Designing a minibinder for DNA polymerase III subunit chi

The target is DNA polymerase III subunit chi from Alphaproteobacteria: MIISFYELINTSVESTLPKLVQKIYDAKLNCHILCDSQERLDALNATLWTFASLAFLPHGTEKDPKETHAENPIWLSLTLNKVNNPKVLISLKPELVTDSSFEKLIYFYDQNEKNIASQFNALKKQAPKAISWQQKLDGSWQKL

The starting binder is: MTVTVTIKDPRHFRLQPGNEVVGFQIYSSGLVIRYFGDSTVTEVDIEVEEDTVTFTFTFEDRDEPETATVPKKDVPEEFLEKLAKQ

The two are predicted to dock like this:
């Protein structure tokens, strides 16, 4: 399992995460987004349909009919439940994930959210083999 | 009104009637219609003809519906199959 940390500097999670999710979707990998709050889940749920004028990402949440949950290529939830058999976990929670069944575990956070960023920086010490990326001002990513 | 048809794969696409976003997700269990943004759309009626598919949008804040017609060849076959199953 490859573990990565993505640190934002100038943009919000909601405006930026869809771009990463688009790459995972284009790779034909099922993705689970573990959200840190209902407010953030609701914002991402809307943004994945509208983040670009000619692009959208099909996804689901627990509010959808139960029979549809497992068929979503992108799944948003507040709890880690693996309903859509994901290969990639994106976690917005600064909590250690011990489940190694994923191909990739991505921690994604905004450095300007100081309490959350502090918790993610502490979490990095528990994952010494993790790859860390920092957003540059132009929106590209640099390896730390 | 401008209708934009965006197709990412045969099971998922969306239409944008003006400033509204209406999306469709196709599951084995059926078709799910989604309303996003500041959408005031309350109903989408879909009529499939020989060469065209016509979408009729009903709005909460106005009396007259809006229509958009697209070539049937531009609509995913799986969408048409699920629509016929009802």
């Amino acid at each position: 399992m490859i573990i990565s940390f993505y640190e934002l500097i100038n943009t919000s999670v909601e405006s930026t995460l869809p771009k990463l999710v688009q790459k995972i979707y284009d790779a034909k990998l099922n993705c689970h987004i573990l959200c840190d709050s209902q407010e953030r889940l609701d914002a991402l749920n809307a943004t994945l349909w509208t983040f670009a004028s000619l692009a959208f990402l099909p996804h689901g949440t627990e509010k959808d009919p139960k029979e549809t949950h497992a068929e979503n290529p992108i799944w948003l939830s507040l709890t880690l439940n693996k309903v859509n058999n994901p290969k990639v976990l994106i976690s917005l929670k600064p909590e250690l994930v011990t489940d190694s069944s994923f191909e990739k575990l991505i921690y994604f956070y905004d450095q300007n959210e100081k309490n959350i960023a502090s918790q993610f920086n502490a979490l990095k010490k528990q994952a010494p083999k993790a790859i860390s990326w920092q957003q540059k001002l132009d929106g590209s990513w640099q390896k730390l | 009104m401008t209708v934009t048809v965006t197709i990412k794969d045969p099971r998922h696409f969306r239409l944008q009637p003006g400033n509204e976003v209406v999306g469709f997700q196709i599951y084995s269990s059926g078709l799910v219609i989604r309303y996003f943004g500041d959408s005031t759309v309350t109903e989408v009626d879909i009529e499939v003809e020989e060469d065209t598919v016509t979408f009729t949008f009903t709005f909460e804040d106005r009396d007259e519906p809006e229509t958009a017609t697209v070539p049937k060849k531009d609509v995913p076959e799986e969408f048409l199959e699920k629509l016929a199953k009802q």

All structures and binding effects here are computed predictions, not experimental measurements.

Problem. The first trial makes Q16N, V21M and Y27W in the binder. Q16 grazes target S53, and V21 has no consistent partner. Y27 rests against target T68, E71 and N72 and hydrogen-bonds to N72. How does the variant compare with the start?

Solution. It is predicted to impair binding, so the start remains the current lead. No reliable binding arrangement emerges. Tryptophan is bulkier than tyrosine and lacks its hydroxyl, which may matter beside N72, but the other mutations could share the blame.

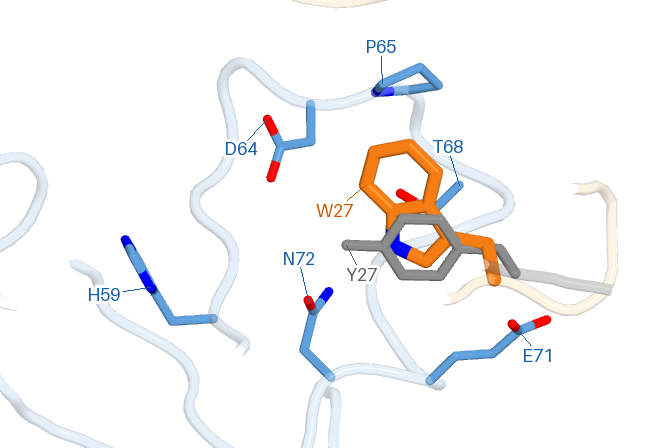
Y27W is shown with target T68, E71 and N72, with the old side chain gray, the new one orange and target residues blue. Only one of the repeated predictions is pictured each time, with dashes for its possible hydrogen bonds; a bond that most other predictions lack is treated as absent in the text.

Problem. Binder K8 lies against target Y25 and F56. R14 touches target F56 and hydrogen-bonds to the backbone of W49, A52, S53 and A55. R34 contacts target W49, bonds to the H59 backbone and forms a salt bridge with D64. What do K8V, R14D and R34Y do?

Solution. They are expected to hurt and are dropped. The complex cannot be modelled with confidence. All three remove positive charge, and plausibly aspartate cannot donate hydrogen bonds to backbone carbonyls, while tyrosine cannot replace the salt bridge.

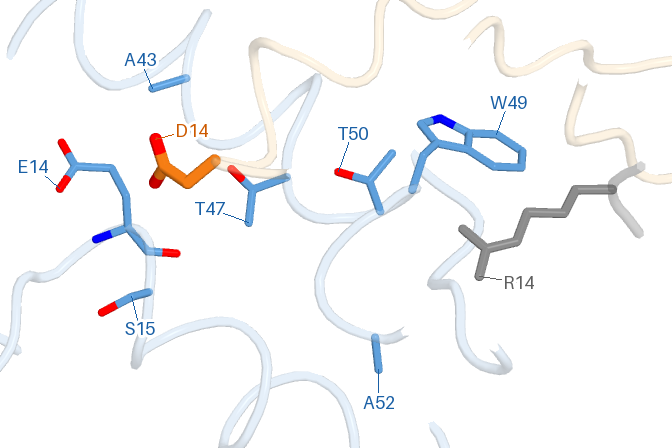
R14D is laid onto the earlier design's pose near target W49, T50 and A52.

Problem. Binder H12 sits against target F56 and P58, while S28 hydrogen-bonds to target E71 through both backbone and side chain. What follows from H12S with S28K?

Solution. Predicted binding is about the same, and the lead stays. S12 touches only P58. K28 keeps the backbone bond but loses the side-chain one, while binder S29 gains bonds to E71, perhaps compensating.

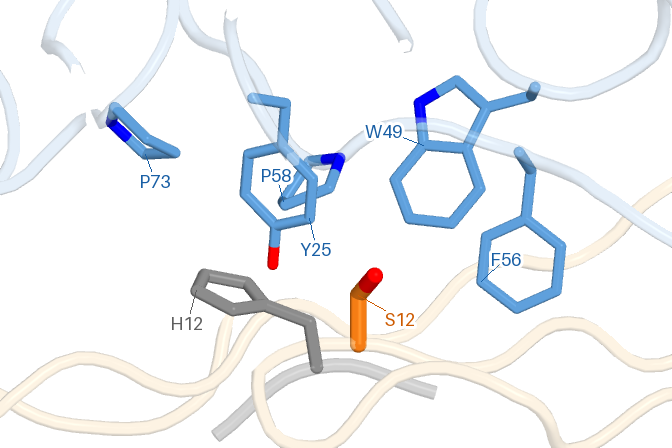
H12S is shown with target F56 and P58.

Problem. This trial combines Q16G, Y27T and F36W. Binder Q16 brushes target S53, Y27 meets T68, E71 and N72, and F36 leans on W49 and T50. How does it fare?

Solution. The combination is computed to be unfavorable and is set aside. Its placement on the target is uncertain. Threonine may be too short to replace tyrosine, though glycine could also loosen the strand and tryptophan could crowd the loop.

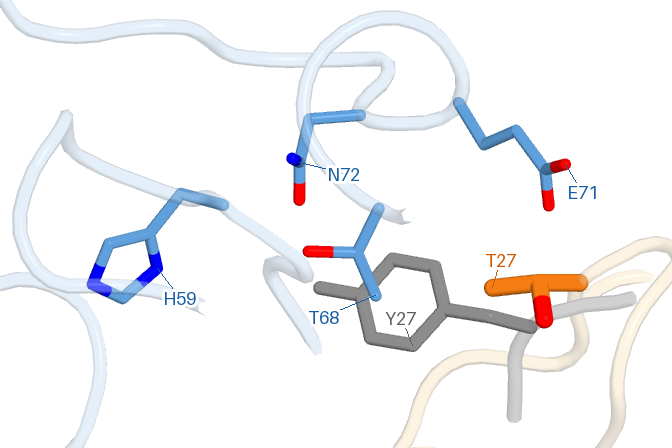
Y27T is shown with target T68, E71 and N72.

Problem. Binder K8 contacts target Y25 and F56, F13 skims W49 and F56, and R14 bonds to the target backbone between W49 and A55. What is the effect of K8Q, F13M and R14K?

Solution. They are predicted to strengthen binding, and this variant becomes the current lead. Q8 touches target A55 and F56 and bonds to the F56 backbone, while M13 stays marginal. K14 keeps the backbone bonds to W49, A52 and A55, loses the one to S53, and lies against W49 and F56. Lysine probably suits this site by pairing a charged donor with a greasy stem, but no mutation can be credited alone.

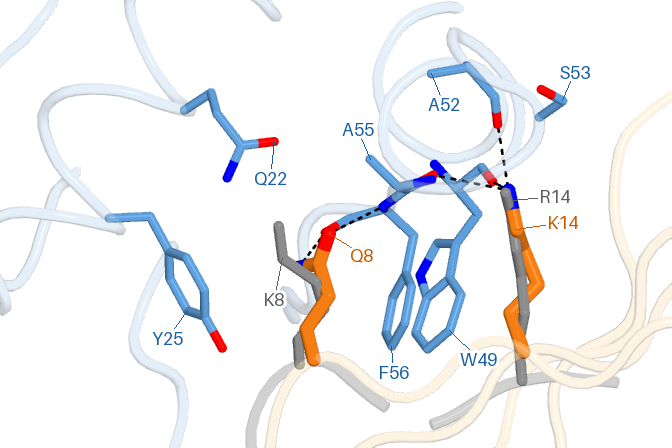
R14K and K8Q are shown with target Y25, W49, A52, A55 and F56.

Problem. In the current lead, binder S29 lightly touches target E67 and T68, and F36 rests on W49. What happens with S29L and F36L?

Solution. Binding is predicted to weaken sharply, and neither mutation is kept. No dependable complex is found. Leucine may be too large beside E67, or a poor substitute for an aromatic ring against W49.

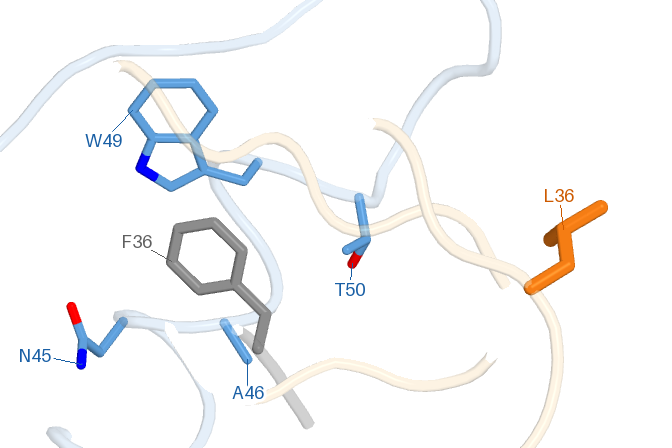
F36L is laid onto the earlier design's pose near target N45, A46, W49 and T50.

Problem. Binder R34 touches target W49 and forms a salt bridge with D64. What does R34K do alone?

Solution. It is expected to help and joins the lead. K34 leaves W49, keeps the salt bridge and bonds to the target H59 backbone. Binder Q25 also regains a bond to target N72, and F36 reaches N45. The compact ammonium group may fit between H59 and D64 better than arginine's broad tip.

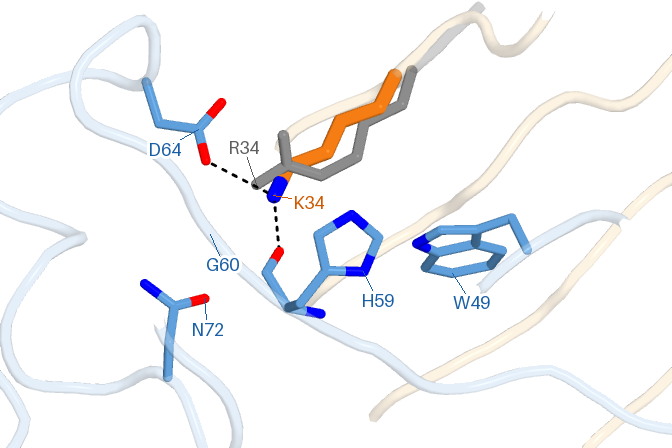
R34K is shown with target W49, H59 and D64.

Problem. Binder M13 grazes target W49 and F56, K14 bonds to the backbone of W49, A52 and A55, and F36 contacts N45, A46 and W49. How do M13F, K14R and F36L fare together?

Solution. They are computed to be strongly unfavorable, leaving the lead unchanged. F13 remains peripheral, R14 bonds to S53 instead of A55 and stops nestling against W49, and L36 has no lasting target contact. Reversing two of the fifth trial's mutations may contribute, as may losing the ring at 36.

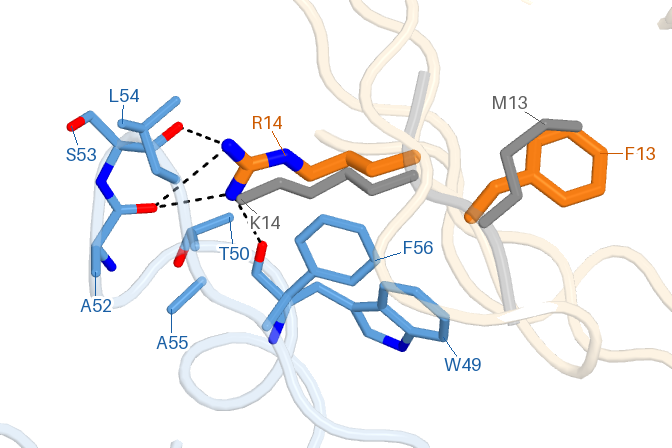
K14R and M13F are shown with target W49, A52, S53, A55 and F56.

Problem. Binder D9 hydrogen-bonds to target Y25, S29 touches E67, and V32 brushes T68. What comes of D9G, S29A and V32A?

Solution. This trial is predicted to impair binding severely and is discarded. The model cannot settle on a bound arrangement. Glycine cannot make the side-chain bond to Y25, a possible cause, although the two alanines also trim the surface facing E67 and T68.

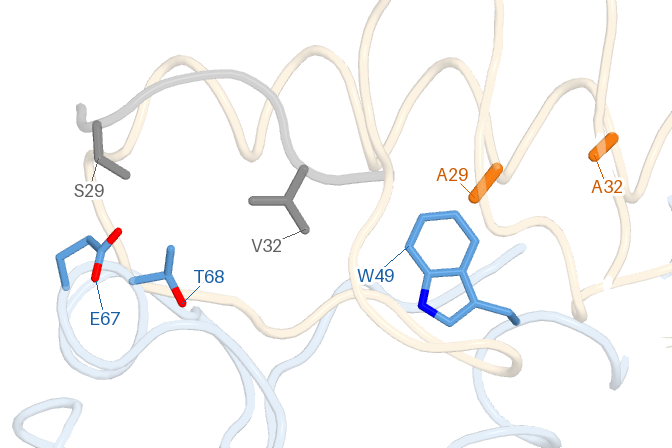
S29A and V32A are laid onto the earlier design's pose near target E67 and T68.

Problem. Binder S28 still bonds to target E71 through its backbone and hydroxyl. What does S28K do by itself?

Solution. It is expected to hurt considerably, so serine stays. K28 keeps the backbone bond, but its side chain only lies against E71, without a salt bridge. The short hydroxyl seems better placed than a long positive chain. Unlike in the third trial, binder S29 adds no bonds to E71, which may explain the different outcome.

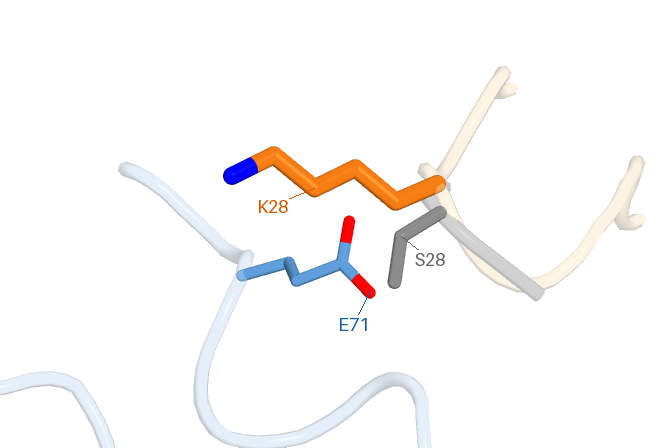
S28K is shown with target E71.

Problem. Binder H12 contacts target F56 and P58. What about H12S alone?

Solution. Predicted binding hardly changes, and the mutation is not adopted. S12 touches both residues, suggesting that the histidine ring is dispensable. Elsewhere, binder F36 loses its contacts while Y35 takes over at target A46 and W49.

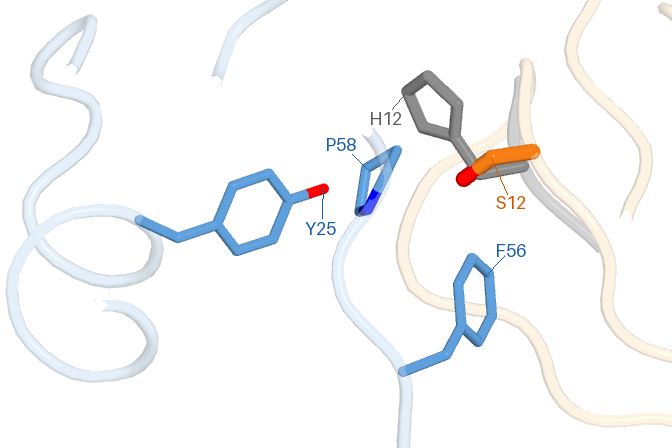
H12S is shown with target Y25, F56 and P58.

Problem. Now H12S, at the position facing target F56 and P58, comes with L15V. Binder L15 makes no regular contact with the target. What does the pair do?

Solution. The pair is predicted to improve binding, and both enter the lead. S12 keeps its partners and V15 has none. Comparison with the previous trial points to L15V, at least alongside S12. Contacts do not explain the gain, though valine's preference for strands might.

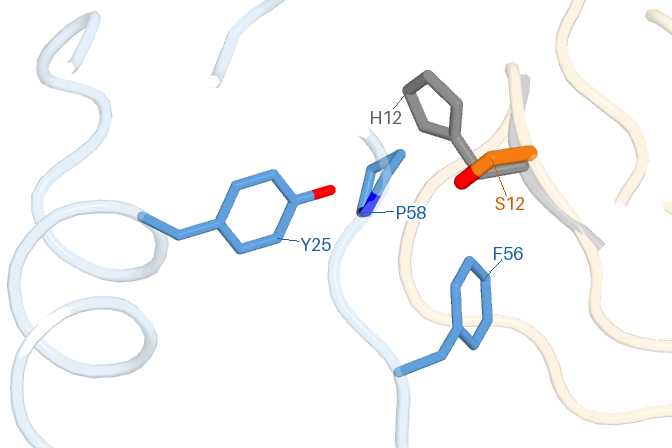
H12S is shown among target Y25, F56 and P58.

Problem. Binder Q8 touches target A55 and F56 and bonds to the F56 backbone. How does Q8S compare?

Solution. It is computed to be roughly neutral, and Q8 is retained. S8 still touches F56 but bonds to target Y25 instead. One hydrogen bond apparently substitutes for another.

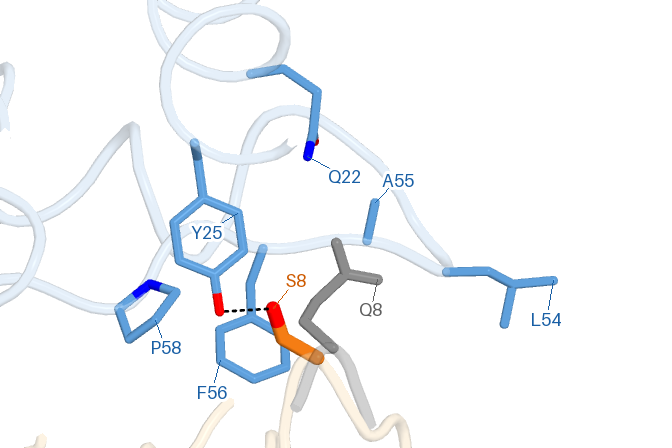
Q8S is shown with target Y25, A55 and F56.

Problem. Binder T6 lies against target L54 and F56, while P10 and T40 sit in loops without steady partners. What do T6V, P10A and T40N bring?

Solution. Together they are computed to be favorable and are carried forward. V6 keeps both contacts, while A10 and N40 make none that persist. Binder Q8 reaches target P58 and Q16 bonds to the S53 backbone, but Q25 loses its bond to the H59 backbone. Replacing a hydroxyl with a methyl plausibly suits the hydrophobic patch, though the loop mutations may contribute.

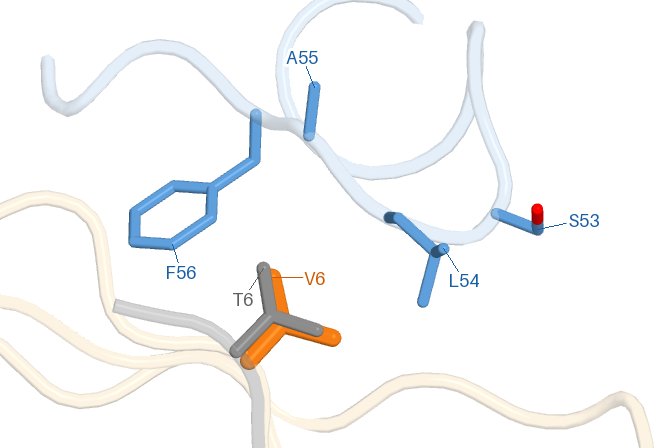
T6V is shown with target L54 and F56.

Problem. Binder I7 only skims target F56, and binder T54 has no settled target contact. What results from I7V with T54S?

Solution. Binding is predicted to strengthen, making this the current lead. V7 still skims F56 and binder S54 remains without a partner, so the contacts offer no explanation.

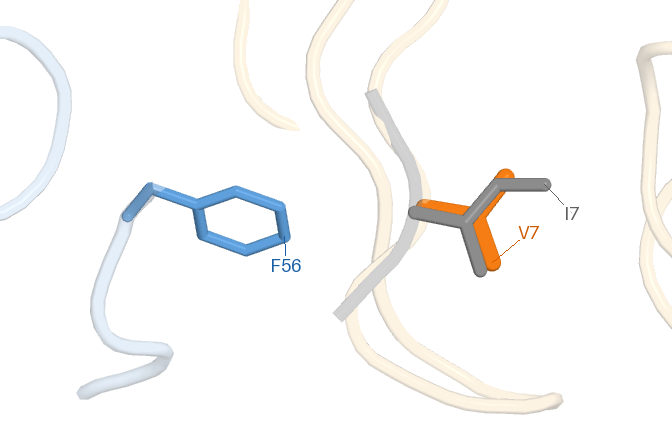
I7V is shown with target F56.

Problem. Binder Y27 rests against target T68, E71 and N72, with a hydrogen bond to N72. What does Y27R do?

Solution. It is predicted to weaken binding greatly and is rejected. R27 keeps the hydrogen bond and touches T68 and E71, but no longer fits snugly against N72. Binder Q25 loses target P58 while regaining its bond to H59. Tyrosine's particular shape probably matters beyond the hydrogen bond, consistent with the earlier tryptophan and threonine variants.

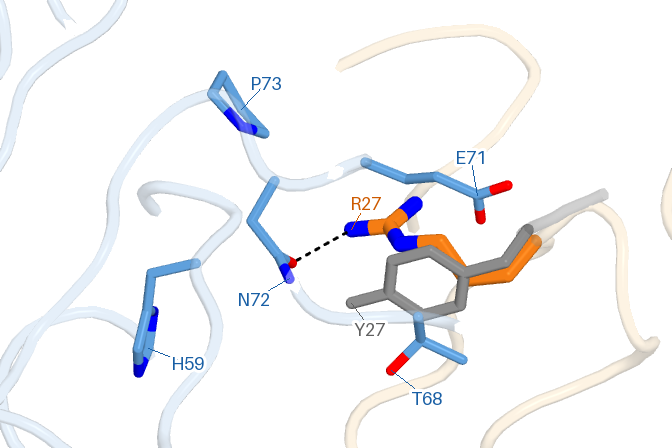
Y27R is shown with target T68, E71 and N72.

Problem. Binder V21 now contacts target T50, and S29 touches E67. How do V21I and S29E fare?

Solution. They are expected to hurt badly, and the lead stands. Both new residues keep the same partners. Glutamate beside target E67 suggests charge repulsion, but the larger isoleucine cannot be ruled out.

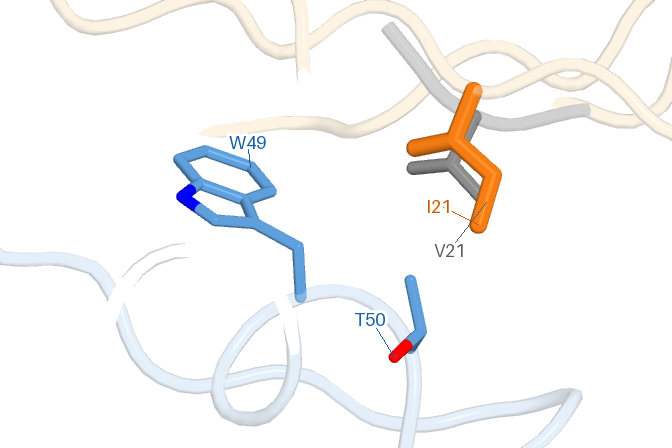
V21I is shown with target W49 and T50.

Problem. Binder V6 sits against target L54 and F56, and M13 brushes W49 and F56. What is the effect of V6Q and M13F?

Solution. The pair is computed to be highly unfavorable and is not kept. Q6 touches L54 but loses F56, F13 stays marginal, and binder Y35 replaces F36 at target A46 and W49. A long polar side chain may suit the hydrophobic patch poorly, although M13F also appeared in the eighth trial's large predicted loss.

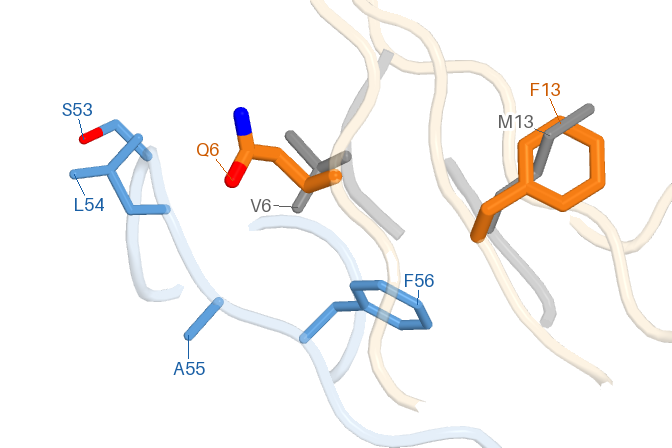
V6Q and M13F are shown with target L54 and F56.

Problem. Binder D9 bonds to target Y25, Q25 lies against W49 and P58, and Y27 meets T68, E71 and N72. What follows from D9I, Q25R and Y27D?

Solution. They are predicted to impair binding drastically and are dropped. No trustworthy bound structure results. Isoleucine cannot bond to Y25, arginine may crowd W49, and aspartate may repel E71, but their effects cannot be separated.

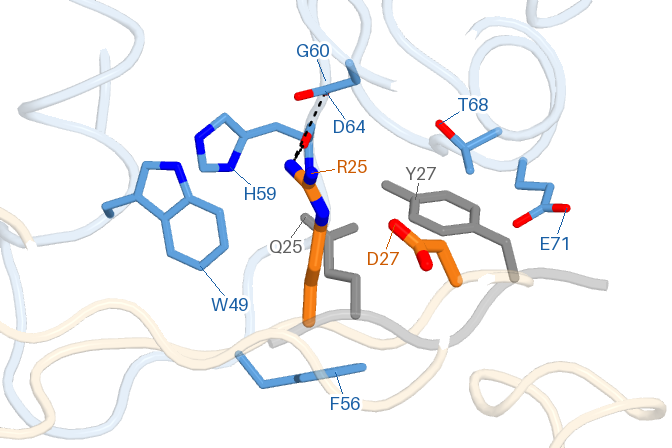
Q25R and Y27D are shown with target W49, H59, T68 and E71.

The best design overall comes from the fifteenth trial and carries T6V, I7V, K8Q, P10A, H12S, R14K, L15V, R34K, T40N and T54S. It is predicted to bind far better than the start, with a confidently modelled interface.

Its sequence is: MTVTVVVQDARSMKVQPGNEVVGFQIYSSGLVIKYFGDSNVTEVDIEVEEDTVSFTFTFEDRDEPETATVPKKDVPEEFLEKLAKQ

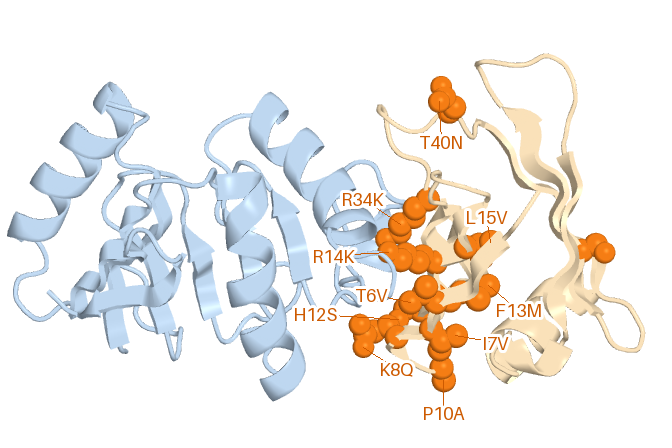
The final complex is shown with the target pale blue, the binder pale orange and side chains that differ from the start as orange spheres.

Around target L54, F56 and P58, the predictions favor a compact hydrophobic residue at binder position 6 and a neutral polar one at 8, with serine sufficient at 12. They favor lysine at 14, facing the target backbone from W49 to A55, and at 34, between H59 and D64. Toward target T68, E71 and N72, they favor tyrosine at 27 and serine at 28 and 29. Binder D9 against target Y25, Q25 against W49 and P58, and F36 against A46 and W49 are worth retaining. The evidence at 27, 28 and 34 includes single mutations, whereas that at 6, 9, 14, 25, 29 and 36 comes only from combinations.

The predictions argue against arginine at 27 and lysine at 28, despite the nearby negative charge of target E71. More tentatively, they discourage acidic residues at 14, 27 and 29, glutamine at 6, phenylalanine at 13 and leucine at 36.